# A minibinder against an N-acetyltransferase domain-containing protein

The starting design is a 71-residue minibinder that lays its first strand and third helix against an N-acetyltransferase domain-containing protein. Every structure here is a prediction, and every outcome is inferred from those predictions without any measurement.

Target sequence: MEYELLIREAEPKDAAELVAFLNRVSLETDFTSLDGDGILLTSEEMEIFLNKQASSDNQITLLAFLNGKIAGIVNITADQRKRVRHIGDLFIVIGKRYWNNGLGSLLLEEAIEWAQASGILRRLQLTVQTRNQAAVHLYQKHGFVIEGSQERGAYIEEGKFIDVYLMGKLIG

Starting design: MIKLYFKSYEEAMEFLEKKLYEKFDEKEAETLLKEYKKLHKKSEDRLADIISIISFAKEYGLLDKENIEIQ

The binder's strand pairs with the target's first strand, with backbone hydrogen bonds from binder Ile2, Leu4 and Phe6 to target Ile7, Leu5 and Tyr3, respectively. The helix covers target Tyr3, Leu5, Leu66, Leu103 and Leu106 and passes the loop at Asn101 and Gly102. Binder Asp45, Lys58 and Glu59 form salt bridges around this patch.

All mutations are in the binder. Each candidate is made from the running best, initially the starting design, and compared with it.

## The paired strand and the start of the helix

Leu4Ser/Arg46Gln comes out behind in the prediction. Binder Leu4 had paired with target Leu5, and Arg46 had rested against target Tyr3. The candidate has no reliably modelled placement, so its contacts cannot be read, and neither mutation can be singled out.

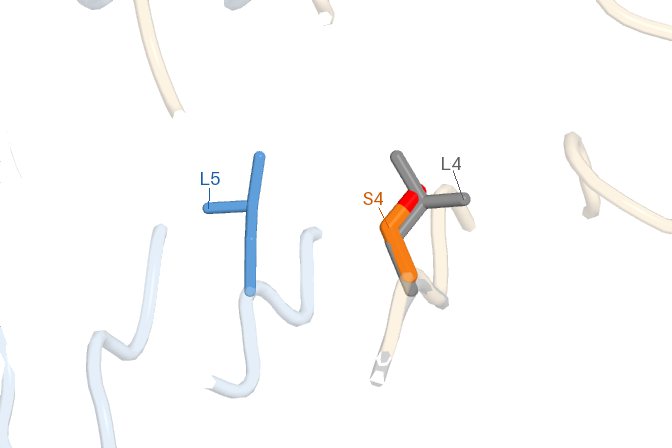
Leu4Ser near target Leu5, with the old side chain in gray, the new one in orange and the target in blue. Throughout, dashed lines are the polar contacts of just the one model drawn; some don't hold up in repeat predictions, and the text doesn't count them.

Lys3Glu/Leu47Phe scores below the starting design. On the binder's strand, Glu3 still touches target Leu6 but brings a negative charge close to target Glu4. On the helix, Phe47 keeps leucine's contacts with target Tyr3, Leu66 and Asn67 but loses Arg97, while binder Ala48 and Ser52 lose hydrogen bonds to target Asn101. Charge repulsion, the bulkier ring or both could be responsible.

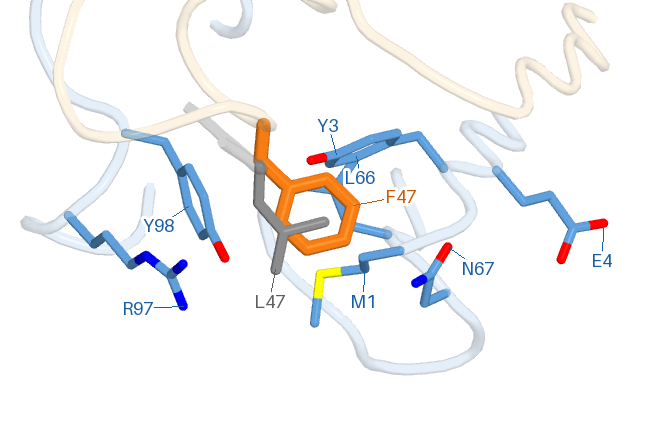
Leu47Phe with target Tyr3, Leu66, Asn67 and Arg97.

With Leu4Val/Ala48Leu, predicted binding is improved, and the pair enters the running best. Binder Val4 preserves the backbone pairing with target Leu5, and its β-branched side chain is of a kind common in strands. Leu48 trades alanine's backbone hydrogen bond to target Asn101 for packing against Tyr98 and Asn101. The added nonpolar coverage plausibly helps, although the two effects are not separated.

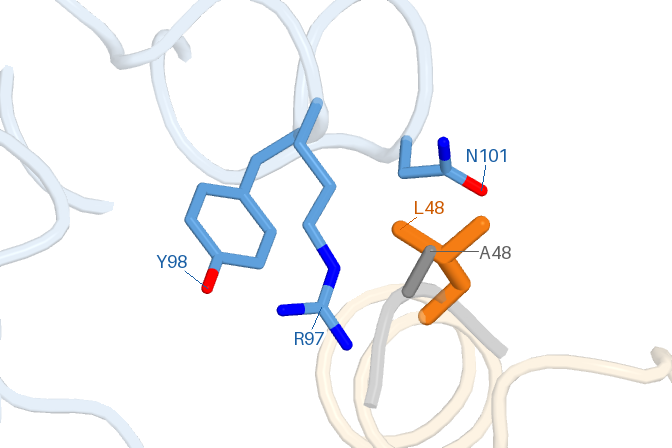
Ala48Leu with target Arg97, Tyr98 and Asn101.

Val4Ile/Arg46Tyr is predicted to bind more weakly. Binder Ile4 pairs with target Leu5 as valine did. Tyr46 keeps arginine's contact with target Tyr3, reaches Met1 and hydrogen-bonds to Asn67, while binder Leu47 gains contacts with target Asn67 and Tyr98. These additions leave the decline unexplained.

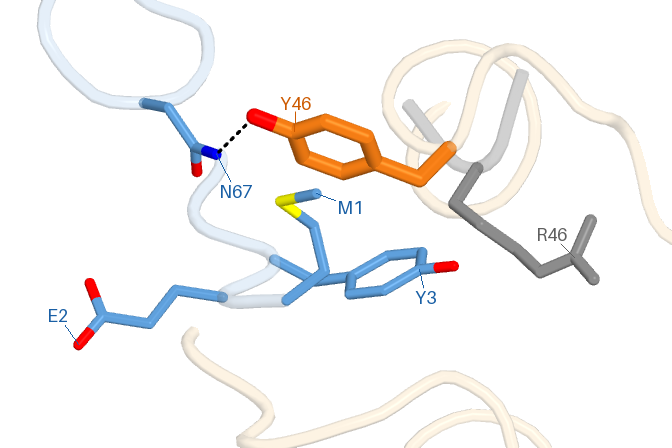
Arg46Tyr with target Met1, Tyr3 and Asn67.

## The helix beside the Asn101 loop

Leu48Glu reduces predicted binding. Where the binder's leucine lay against target Tyr98 and Asn101, glutamate only grazes Arg97 and Asn101, and binder Ser52 loses a hydrogen bond to Asn101. The carboxylate forms no salt bridge with the nearby arginine and seems a poor substitute for nonpolar contact with the tyrosine ring.

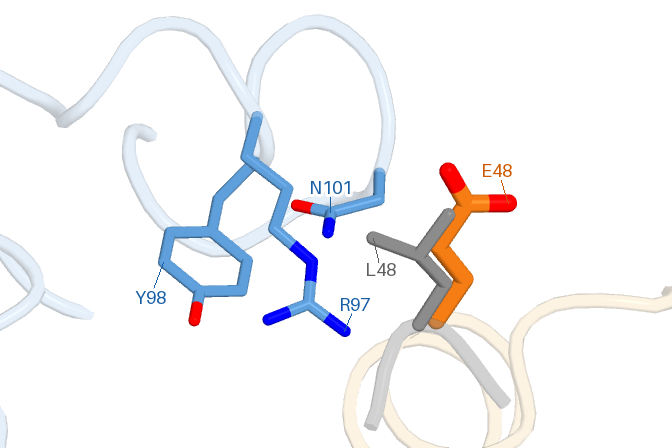
Leu48Glu with target Arg97, Tyr98 and Asn101.

Ser55Ala comes out ahead in the prediction and is carried forward. Like the serine in the running best, alanine sits against target Gly102 and Leu106. Binder Ser52 gains a backbone hydrogen bond with target Asn101, while Leu47 loses touch with target Leu66. Alanine favors helices and has no hydroxyl to bury, which may suit this close approach.

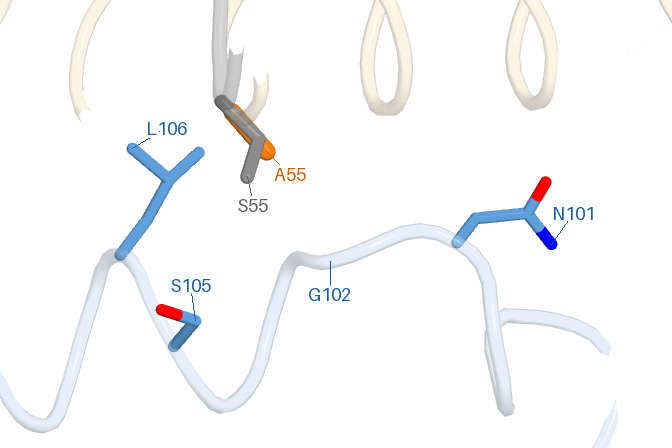
Ser55Ala with target Gly102 and Leu106.

Leu48Phe scores below the running best. The ring meets target Tyr98 and Asn101 as leucine did and adds a backbone hydrogen bond to Asn101, but binder Ser52 loses its hydrogen bonds to that residue. The larger side chain may change how the helix sits against the loop.

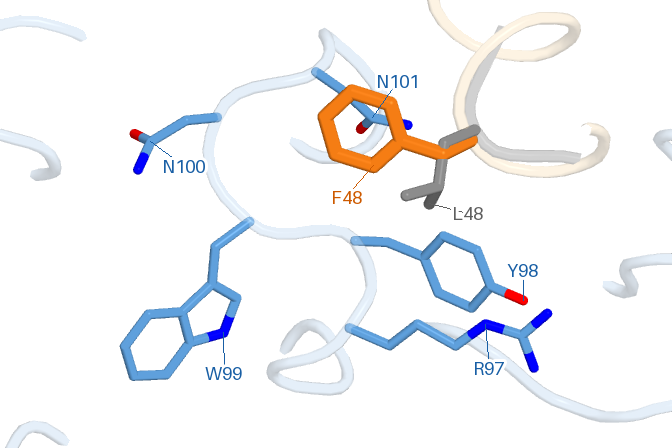
Leu48Phe with target Arg97, Tyr98 and Asn101.

For Leu48Met, predicted binding is reduced. Methionine likewise keeps the contacts with target Tyr98 and Asn101 and adds a backbone hydrogen bond to Asn101, while the backbone bond between binder Ser52 and target Asn101 disappears. Taken with glutamate and phenylalanine, this suggests that leucine's compact, branched shape matters as well as its hydrophobicity.

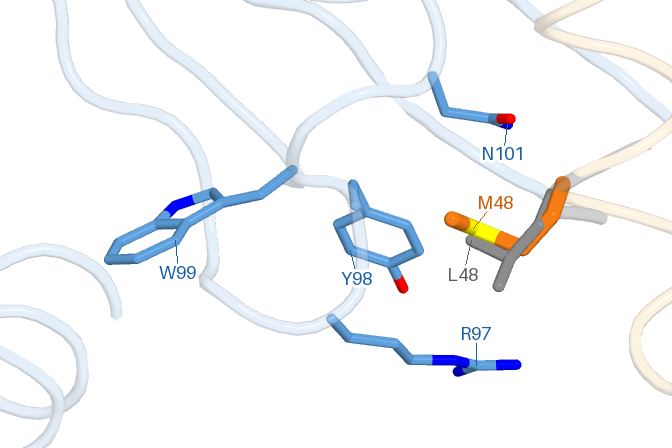
Leu48Met with target Arg97, Tyr98 and Asn101.

Ala55Phe falls behind in the prediction. The ring retains alanine's contacts with target Gly102 and Leu106 and extends to Ser105. Binder Lys58 gains a salt bridge with target Glu109, but Ser52 loses its backbone bond with target Asn101. Since alanine outperforms both serine and phenylalanine, the site appears to prefer a small nonpolar group that lets the helix lie close to the glycine.

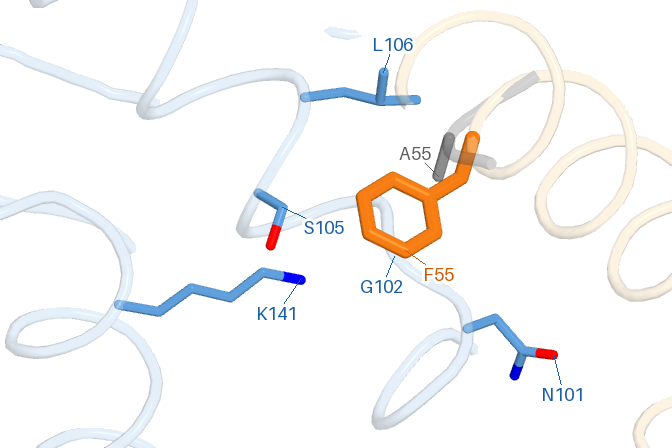
Ala55Phe with target Gly102, Ser105 and Leu106.

## Side chains along the strand

Tyr5Ser leaves predicted binding essentially unchanged and is not retained. The binder's tyrosine lay against target Glu2 and hydrogen-bonded to it, whereas serine merely brushes Tyr3 and Glu4. Binder Leu47 also regains contact with target Leu66. The Glu2 interaction therefore seems dispensable, perhaps because water competes well for a terminal residue.

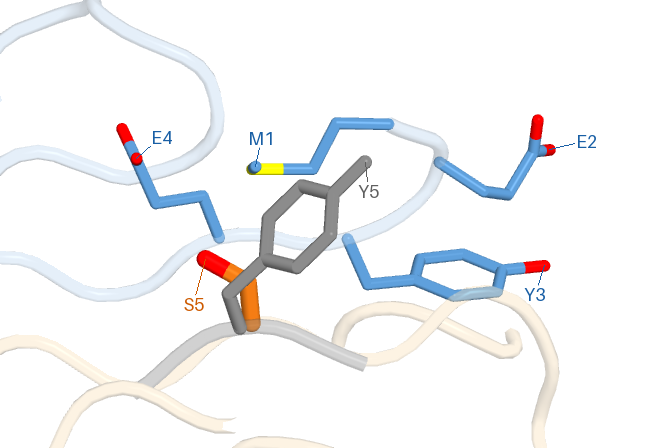
Tyr5Ser with target Glu2, Tyr3 and Glu4.

Val4Asn scores far below the running best. The backbone pairing with target Leu5 persists, so the contacts do not account for the drop. Asparagine is polar and less suited to strands than valine, and it may undermine the binder's own strand or core. That reading is consistent with the earlier candidate carrying serine here.

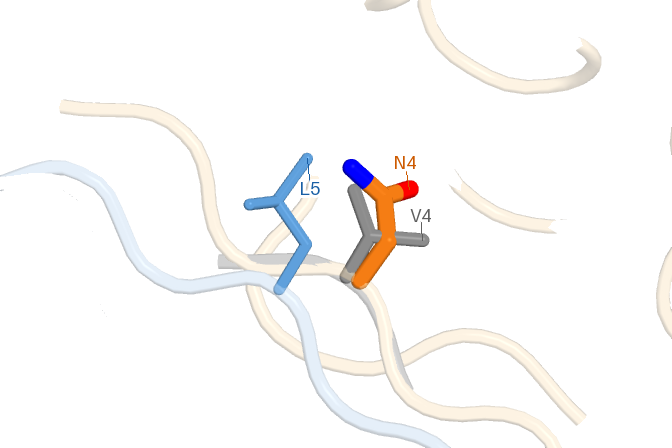
Val4Asn beside target Leu5.

Ile2Met is predicted to bind more tightly and joins the running best. Methionine keeps isoleucine's backbone pairing and side-chain contact with target Ile7, but touches Leu106 instead of Glu110, arguably a better partner for a flexible nonpolar chain. Binder Lys3 also gains a salt bridge with target Glu4. The backbone bond from binder Ser52 to target Asn101 is lost, so its absence alone is unlikely to explain the earlier declines.

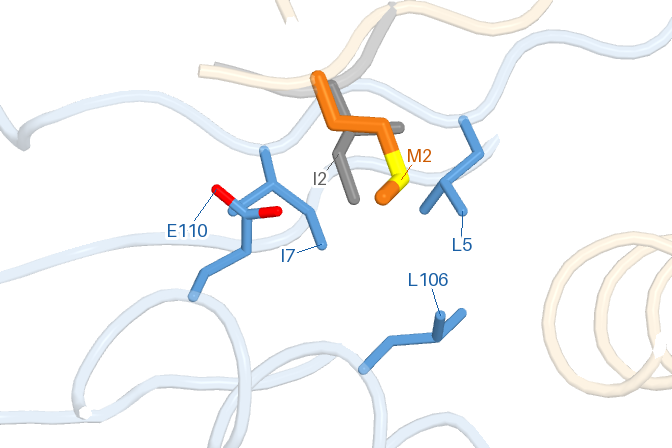
Ile2Met with target Ile7, Leu106 and Glu110.

## The helix face and its charged rim

Ile50Val/Ile51Val scores above the running best and replaces it. Each binder side chain is shortened by one carbon. Val50 still meets target Tyr3, and Val51 keeps target Leu66, Asn101 and Leu103 while giving up Tyr98. Binder Ser52 recovers its backbone bond with target Asn101. Less bulk may let the helix settle more comfortably, but neither mutation is tested alone.

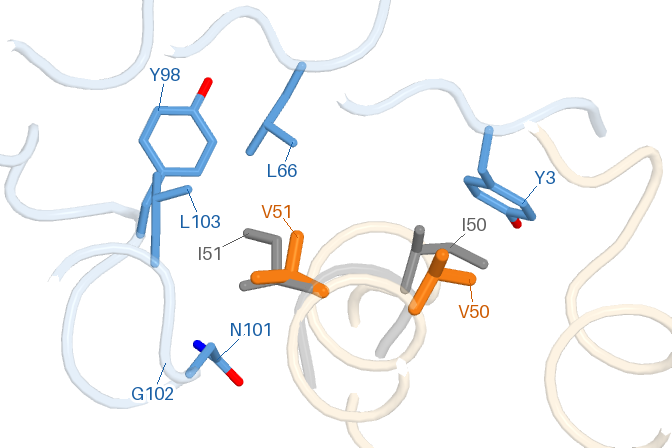
Ile50Val/Ile51Val with target Tyr3, Leu66, Tyr98, Asn101 and Leu103.

Arg46Lys/Lys58Arg comes out about level in the prediction and is set aside. Binder Lys46 rests against target Tyr3 as arginine did. Arg58 keeps lysine's packing against target Leu106 and Glu109 and its salt bridges with Glu110 and Glu113, and adds a salt bridge with Glu109. Both mutations conserve a long, positively charged side chain.

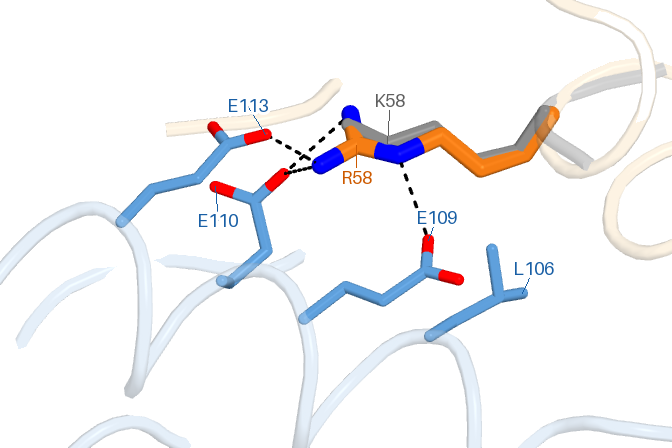
Lys58Arg, made together with Arg46Lys, with target Leu106, Glu109, Glu110 and Glu113.

With Lys58Arg alone, predicted binding is much the same, and lysine stays. Arginine again adds the salt bridge with target Glu109 to lysine's contacts, suggesting that either cation satisfies this acidic patch. Comparison with the preceding candidate implies that Arg46Lys is also close to neutral.

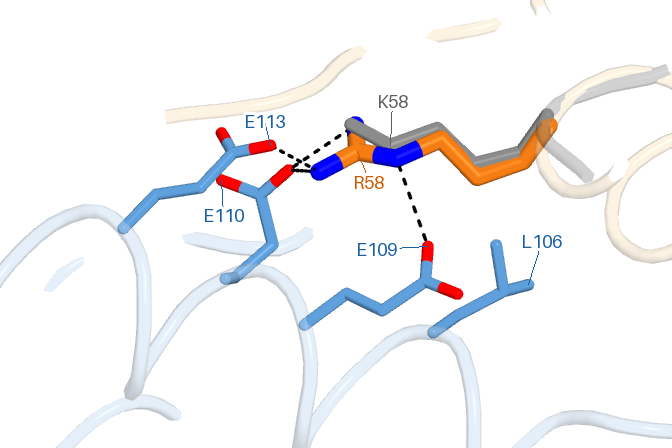
Lys58Arg alone, with target Leu106, Glu109, Glu110 and Glu113.

## The final design and the target's preferences

The best design overall carries Ile2Met/Leu4Val/Ala48Leu/Ile50Val/Ile51Val/Ser55Ala. It comes out far ahead of the starting design in the prediction, with a confidently modelled interface.

Final design: MMKVYFKSYEEAMEFLEKKLYEKFDEKEAETLLKEYKKLHKKSEDRLLDVVSIIAFAKEYGLLDKENIEIQ

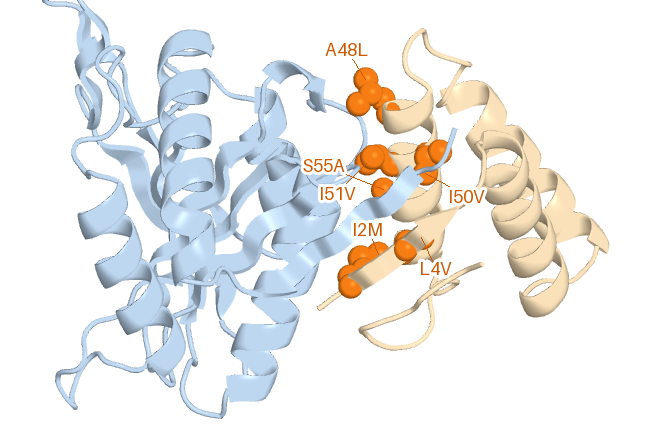
The whole final complex, with the target in pale blue, the binder in pale orange and the side chains that differ from the start as orange spheres.

The predictions favor a strand that pairs with the target through binder positions 2, 4 and 6. Methionine at 2 reaches target Ile7 and Leu106, and valine suits position 4, whereas the tyrosine at 5 appears optional.

On the helix, they favor compact nonpolar side chains: leucine at 48 against target Tyr98, valines at 50 and 51 as a pair over target Tyr3, Leu66 and Leu103, and alanine at 55 against target Gly102 and Leu106. Binder Leu47 and Ile54 complete this face. At the rim, lysine or arginine serves at 46 and at 58, the latter facing the target's glutamates. Binder Asp45 and Glu59 keep salt bridges with target Arg97 and Lys141, though neither is varied.

The predictions disfavor asparagine at binder position 4 most sharply, and also glutamate, phenylalanine or methionine at 48 and phenylalanine at 55. An acidic residue at 3, beside target Glu4, is suspect but is tested only in combination. Throughout, the modelled target seems to reward a close fit more reliably than it rewards extra contacts.